# A minibinder for a pyridoxamine 5'-phosphate oxidase family protein

Our target is a pyridoxamine 5'-phosphate oxidase family protein from a Thermoplasmatota archaeon.

Here is the target sequence: MNSNFRVPNYTELKNGIKKDNIQQQIKRMLQSQLYGILATSYKNQPYMSLLAFVASKDMKSIYVATGKSTYKFQNVNENDKVAFFIDTRSNDNLDVSSAYALTVFGTAKVIEKKQNKQIKKLYLSRHPQLDSFIHSQNVEFLQIKISSFSFVERFQNVYLLEINNEDNNSIK

And here is the binder we start from: DDDDDDDDDDRREAEMKAEIARLIAEARKTGDLRVINKAFVALMELREENPDSDVDEADRELEEIAKNNPEAAILALIIFG

Every structure and every change in binding we discuss is a computer prediction, not a laboratory measurement.

## Lys67 to Ala

As far as predicted binding goes, swapping the binder's Lys67 to Ala is neutral. The position is in the binder's third helix, and neither side chain makes lasting contact with the target, so the interface presumably has little to lose. We stay with the starting design.

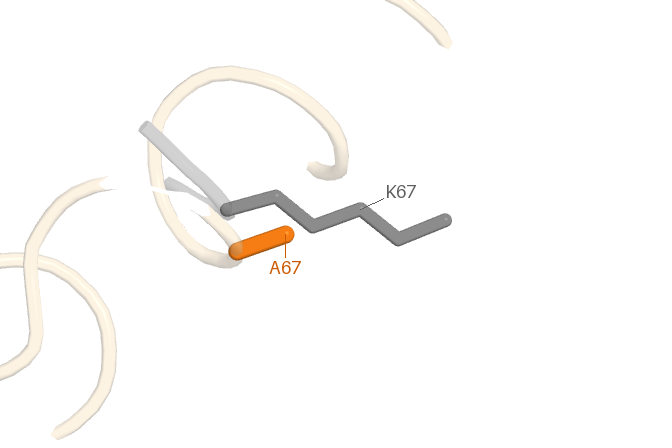
Lys67 to Ala, with no target residue near enough to draw; in the close-ups, the old side chain is gray, the new one orange and target residues blue. The close-ups each come from a single predicted structure, whose polar contacts are dashed; a bond that most other predictions lack is treated as absent in the text.

## Ile79 to Trp

Now take Ile79 to Trp, in the fourth helix, which seems to hurt predicted binding badly. The isoleucine rests against the target's Leu130 and Phe133, whereas the mutant cannot be placed on the target with confidence. Tryptophan is hydrophobic too, but its broad, rigid rings may simply not fit. We keep isoleucine.

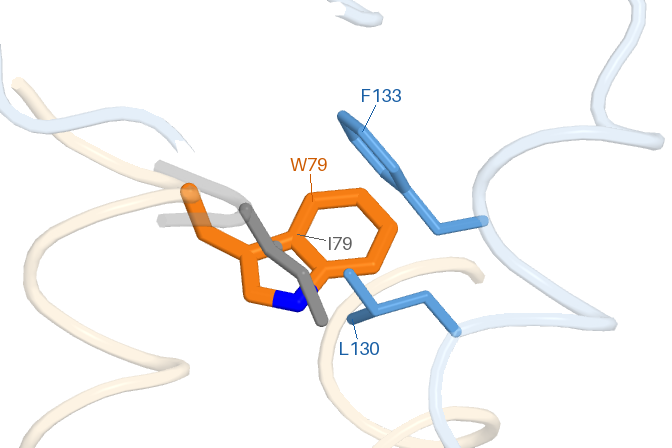
Ile79 to Trp, with the target's Leu130 and Phe133.

## Glu48 to Lys, Ile74 to Leu, Leu77 to Ile and Ile78 to Trp

This mutant combines Glu48 to Lys, Ile74 to Leu, Leu77 to Ile and Ile78 to Trp, and its computed binding falls far behind the best design so far.

Look at what the original residues do. Glu48, in the second helix, hydrogen bonds to the target's Ser69 and leans on Asn138. From the fourth helix, Ile74 meets the target's Tyr35, Leu77 meets Leu50, and Ile78 nestles among Tyr35, Leu50, Leu51 and Ala52. The mutant has no reliable binding pose. Crowding at 78 and charge reversal at 48 are both plausible causes, but we cannot separate them from the other swaps. We discard all four.

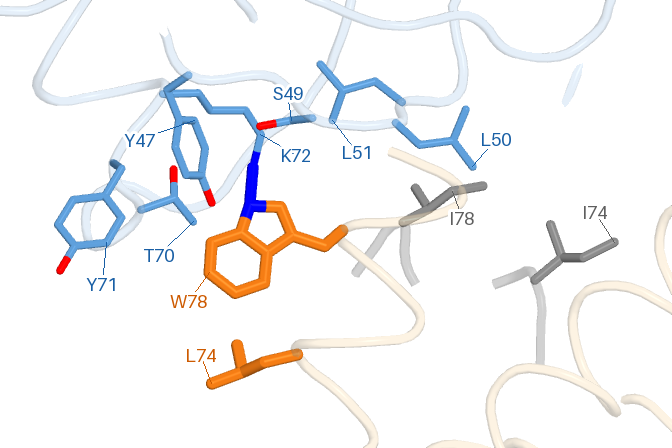
Ile78 to Trp and Ile74 to Leu, with the target's Tyr47, Ser49, Leu50, Leu51, Thr70, Tyr71 and Lys72.

## Glu48 to Asp

What does Glu48 to Asp do for complex formation? The prediction is a gain. Glutamate hydrogen bonds to the target's Ser69 and only rests against Asn138; aspartate gives up Ser69 and hydrogen bonds to Asn138 instead. The charge is the same but the side chain is one carbon shorter, which may position the carboxylate better for that amide. This mutant becomes the best design so far.

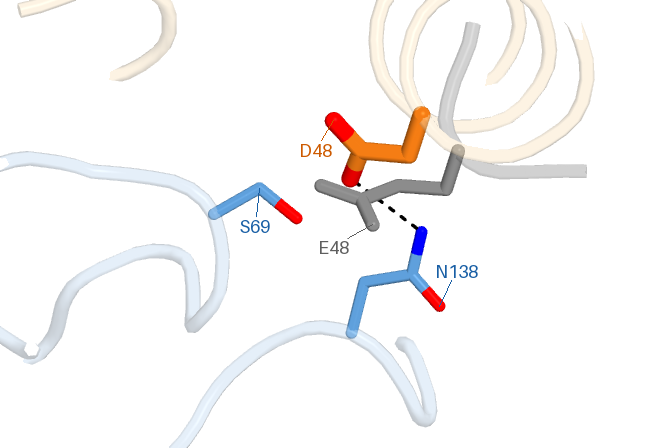
Glu48 to Asp, with the target's Ser69 and Asn138.

## Arg34 to Lys

Compare Arg34 to Lys with the best design so far, and the computed outcome is flat. In the second helix, arginine just grazes the target's Pro128, while lysine lies against Gln129. Both are long and positively charged, and the shift in contact appears to count for little. Arginine stays.

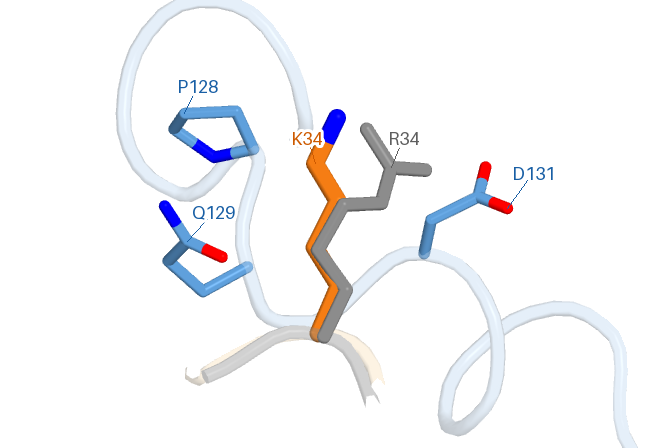
Arg34 to Lys, with the target's Pro128, Gln129 and Asp131.

## Asn37 to Val

For predicted binding, Asn37 to Val is highly beneficial. The asparagine, also in the second helix, hydrogen bonds to the backbone of the target's Gln129. Valine cannot make that bond and sits against the target's Leu130 instead.

Why might losing a hydrogen bond pay? A polar group must shed water to bond with a partner, so its net contribution can be small. Covering a leucine with a compact hydrophobic side chain is probably worth more here. We carry Val37 forward.

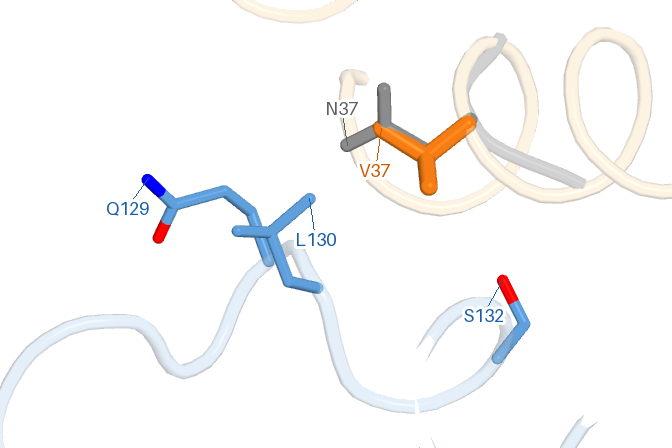
Asn37 to Val, with the target's Gln129, Leu130 and Ser132.

## Leu33 to Ser, Arg34 to Pro, Ile74 to Pro and Leu75 to Val

Together, Leu33 to Ser, Arg34 to Pro, Ile74 to Pro and Leu75 to Val seem to hurt modelled binding severely. Position 33 loses its contact with the target's Gln129, and position 34 loses the salt bridge that arginine now makes with the target's Asp131. Pro74 only brushes the target's Tyr35. Val75 still reaches the target's Leu130, but the binder's Ile79 no longer does.

Proline lacks the backbone hydrogen a helix relies on, so both contacting helices may be disturbed, although no single swap can be blamed. None is kept.

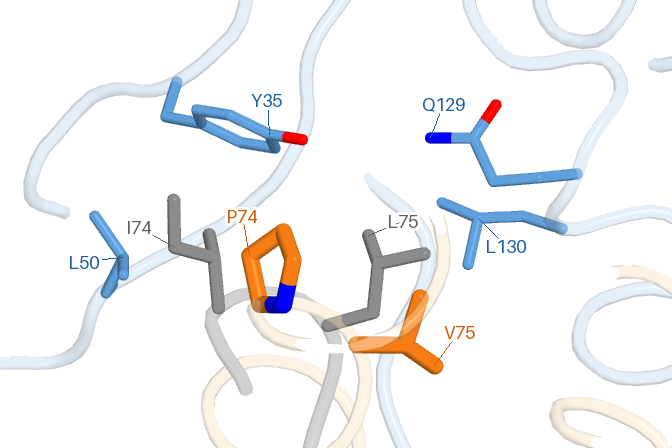
Leu75 to Val and Ile74 to Pro, with the target's Tyr35, Leu50, Gln129 and Leu130.

## Met44 to Lys, Asp48 to Gln, Glu71 to Met and Leu75 to Val

With Met44 to Lys, Asp48 to Gln, Glu71 to Met and Leu75 to Val, predicted binding trails the best design so far by a wide margin. Met44, in the second helix, lies against the target's Phe133 and Val139; lysine only skims Gly67 and Phe133. Elsewhere less changes. Gln48 keeps the hydrogen bond to the target's Asn138, Val75 still meets Leu130, and position 71 trades a faint touch on Gln129 for one on Tyr35.

A charge facing hydrophobic residues makes Lys44 the natural suspect, but it is not tested alone. We drop this mutant.

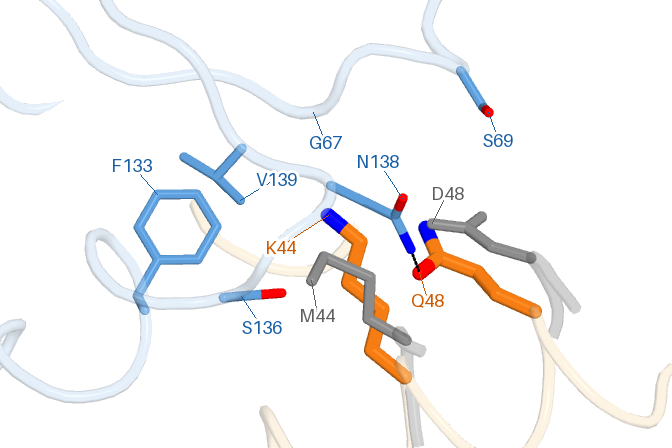
Met44 to Lys and Asp48 to Gln, with the target's Gly67, Ser69, Phe133, Ser136, Asn138 and Val139.

## Asp56 to Arg and Leu77 to Gln

Pair Asp56 to Arg with Leu77 to Gln, and the predicted consequence for the complex is a gain. Position 56, in the third helix, has no sustained contact with the target before or after, and Gln77 rests on the target's Leu50 as leucine does. The contacts do not explain the improvement, and we cannot say which swap supplies it. Both join the best design so far.

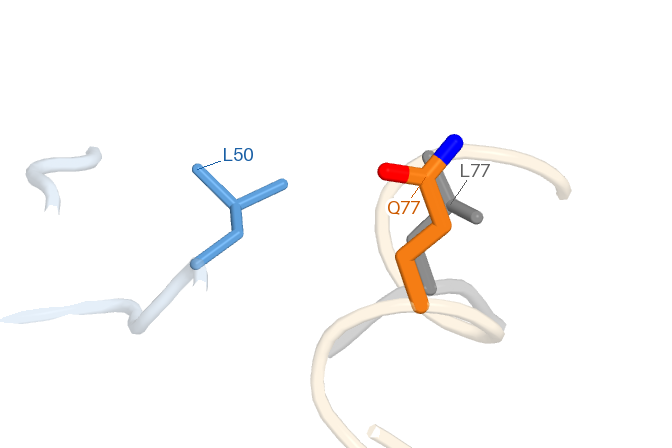
Leu77 to Gln, with the target's Leu50.

## Glu49 to Asp

Against the best design so far, Glu49 to Asp computes as negative for binding. Neither side chain at this second-helix position holds on to the target, yet the neighboring Asp48 loses its hydrogen bond to the target's Asn138. The effect may be indirect, perhaps because aspartate is less comfortable in a helix than glutamate. We keep Glu49.

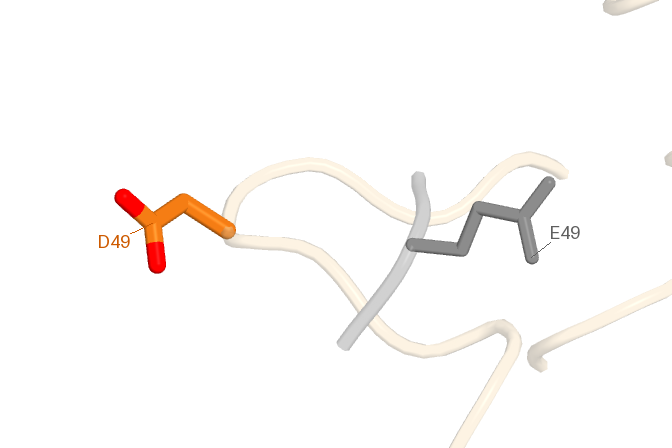
Glu49 to Asp, with the old binder overlaid on the new pose and no target residue near enough to draw.

## Val41 to Asn

Where predicted binding is concerned, Val41 to Asn is strongly detrimental. Valine, in the second helix, fits against the target's Ser132 and Phe133. Asparagine hydrogen bonds to the backbone of Ser132 but gives up the contact with Phe133, and the binder's Met44 comes away from the target's Val139. New contacts, from Val37 to the target's Gln129 and from Leu75 to its Tyr35, do not compensate.

As at position 37, hydrophobic packing appears to be worth more than a hydrogen bond to the backbone. Valine stays.

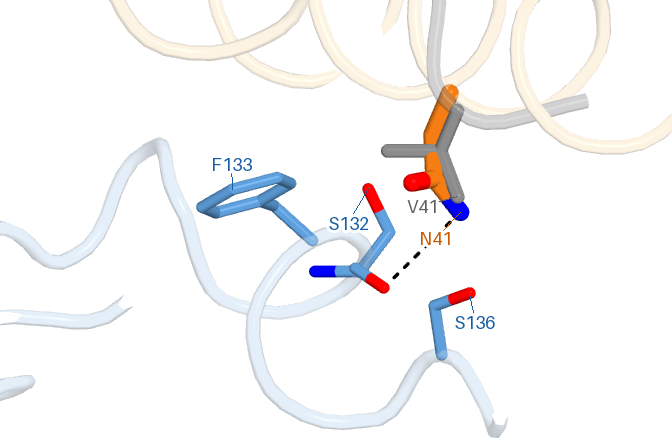
Val41 to Asn, with the target's Ser132, Phe133 and Ser136.

## Asp5 to Thr and Arg28 to Gln

Asp5 to Thr with Arg28 to Gln seems not to matter for predicted binding. Both positions belong to the first helix and neither engages the target before or after, which probably explains why removing their charges goes unnoticed. We take neither swap forward.

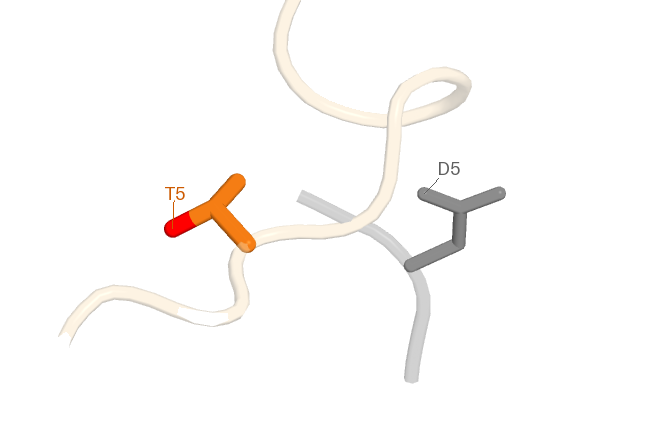
Asp5 to Thr, with the old binder overlaid on the new pose and no target residue within drawing range.

## Glu45 to Asp

Computed binding of the Glu45 to Asp mutant resembles that of the best design so far. From the second helix, glutamate hydrogen bonds to the target's Ser136. Aspartate bonds to both Ser136 and Asn138, but the binder's Asp48 loses its own bond to Asn138. It looks as though one acid simply takes over from another. We keep glutamate.

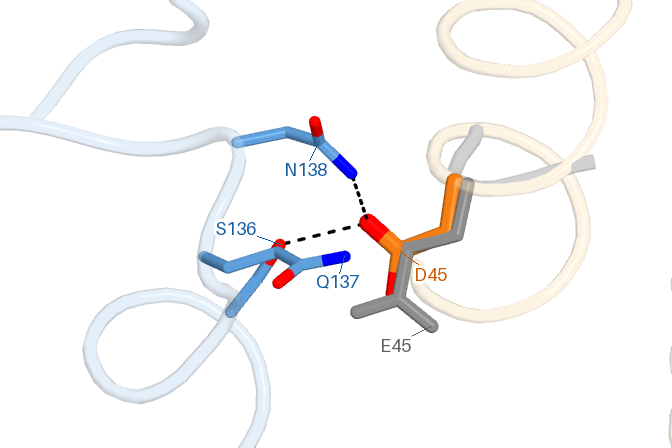
Glu45 to Asp, with the target's Ser136, Gln137 and Asn138.

## Glu45 to Asp and Glu49 to Asp

Combine Glu45 to Asp with Glu49 to Asp, and the predicted result for the complex is a loss. Asp45 again bonds to the target's Ser136 and Asn138, Asp48 again loses its bond, and Asp49 stays clear of the target. The binder's Val37 also picks up the target's Gln129.

This time we have each swap on its own for comparison, and they point to Asp49. The lost bond from Asp48 is not a sufficient explanation, since the neutral Asp45 mutant loses it too. We set the pair aside.

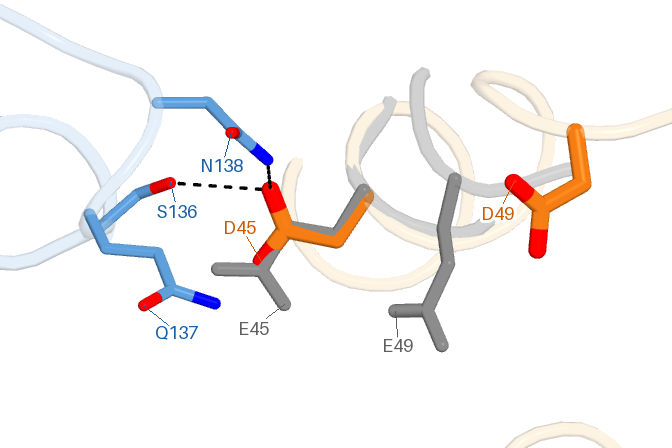
Glu45 to Asp and Glu49 to Asp, with the target's Ser136, Gln137 and Asn138.

## Val37 to His and Glu45 to Asn

Set beside the best design so far, Val37 to His with Glu45 to Asn is sharply negative for computed binding. We give up valine's contact with the target's Leu130 and glutamate's hydrogen bond to its Ser136, and no trustworthy pose emerges. A larger, polar histidine at 37 may undo what valine gains over asparagine, though removing the charge at 45 could also contribute. Neither swap is kept.

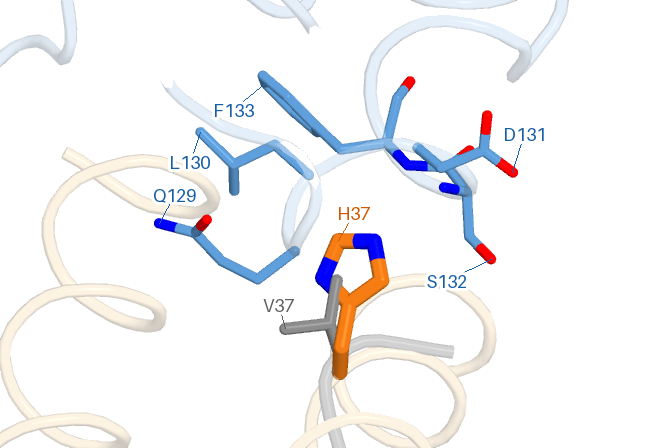
Val37 to His, with the target's Gln129, Leu130, Asp131, Ser132 and Phe133.

## Arg34 to Lys, Glu45 to Asp, Asn50 to His and Leu75 to Met

In terms of predicted binding, the combination of Arg34 to Lys, Glu45 to Asp, Asn50 to His and Leu75 to Met is beneficial. Lys34 rests on the target's Gln129, as arginine does by this stage, and position 50, in a loop, remains out of contact. Met75 keeps leucine's contact with the target's Leu130 and extends to Tyr35, as a longer, flexible side chain can.

The hydrogen bonds rearrange too. Asp45 engages the target's Ser136 and Asn138, Asp48 loses its bond to Asn138, and the unchanged Glu49 now bonds to Gln137 and Asn138. Lys34 and Asp45 are each neutral alone in earlier designs, so the gain may come from Met75, His50 or the combination. All four go into the best design so far.

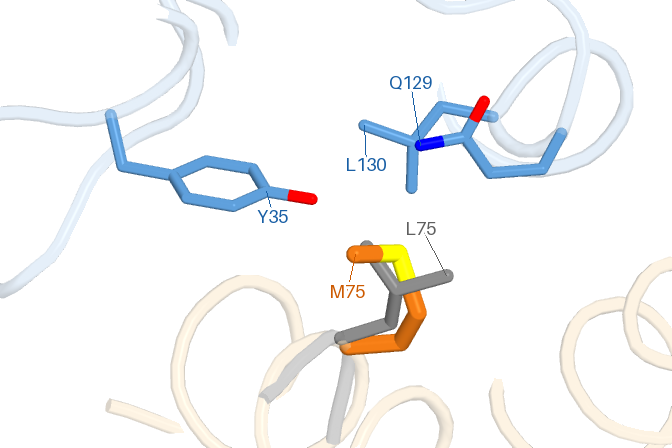
Leu75 to Met, with the target's Tyr35, Gln129 and Leu130.

## Lys38 to Ile and Glu49 to Met

Lys38 to Ile together with Glu49 to Met seems to hurt predicted binding. Position 38, in the second helix, only grazes the target's Ser132 either way. Methionine at 49 cannot replace glutamate's hydrogen bonds to the target's Gln137 and Asn138, and the binder's Lys34 also slips off the target's Gln129. The lost bonds are a likely cause, though Ile38 may share the blame. We keep Lys38 and Glu49.

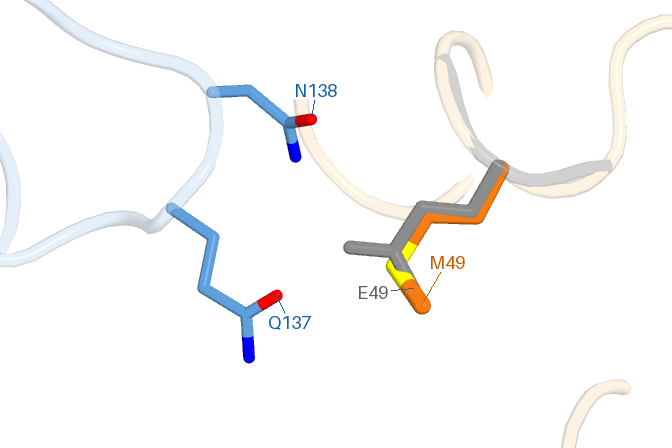
Glu49 to Met, with the target's Gln137 and Asn138.

## Ile78 to Lys

Modelled binding of the Ile78 to Lys mutant lags far behind the best design so far. Lysine still lies along the target's Tyr35, Leu50 and Leu51, but misses Ala52. Other binder residues let go as well: Val37 leaves the target's Leu130, Met75 leaves Tyr35, and Gln77 leaves Leu50. A charge in this hydrophobic site probably unsettles the wider interface. Isoleucine stays.

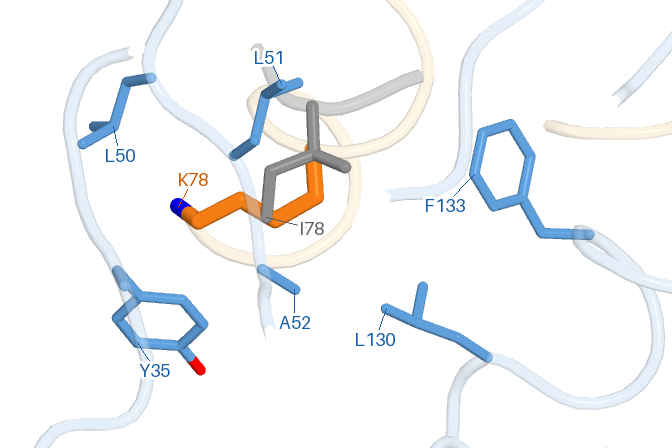
Ile78 to Lys, with the target's Tyr35, Leu50, Leu51, Ala52, Leu130 and Phe133.

## The resulting design

The best design overall carries Arg34 to Lys, Asn37 to Val, Glu45 to Asp, Glu48 to Asp, Asn50 to His, Asp56 to Arg, Leu75 to Met and Leu77 to Gln. It is predicted to bind far better than the starting design, with a confidently modelled interface.

Here is its sequence: DDDDDDDDDDRREAEMKAEIARLIAEARKTGDLKVIVKAFVALMDLRDEHPDSDVREADRELEEIAKNNPEAAIMAQIIFG

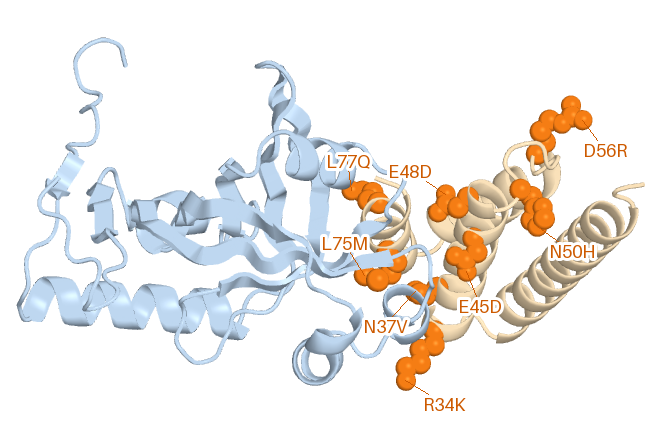
The final complex, with the target pale blue, the binder pale orange and side chains that differ from the start as orange spheres.

## What this target wants from a binder

The predictions favor a hydrophobic core supplied by the binder's second and fourth helices. Val37, Val41 and Met44 cover the target's Leu130, Phe133 and Val139, and at both 37 and 41 valine does far better than asparagine. Ile78 fills the site formed by the target's Tyr35, Leu50, Leu51 and Ala52, supported by Ile74 on Tyr35, Met75 on Tyr35 and Leu130, and Ile79 on Phe133. These positions appear to need aliphatic side chains or methionine, while 77 tolerates glutamine.

Beside that core, the predictions favor acids facing the target's Ser136, Gln137 and Asn138: aspartate or glutamate at 45, aspartate at 48 and glutamate at 49. The binder's Leu33 and Lys34 rest on the target's Gln129, and the backbone of its Gly81 hydrogen bonds to the target's Lys72.

The clearest things to avoid, on these predictions, are tryptophan at 79, lysine at 78, asparagine at 37 or 41, and aspartate at 49. Tryptophan at 78, lysine at 44, histidine at 37 and prolines in the contacting helices are also suspect, though we see them only alongside other swaps.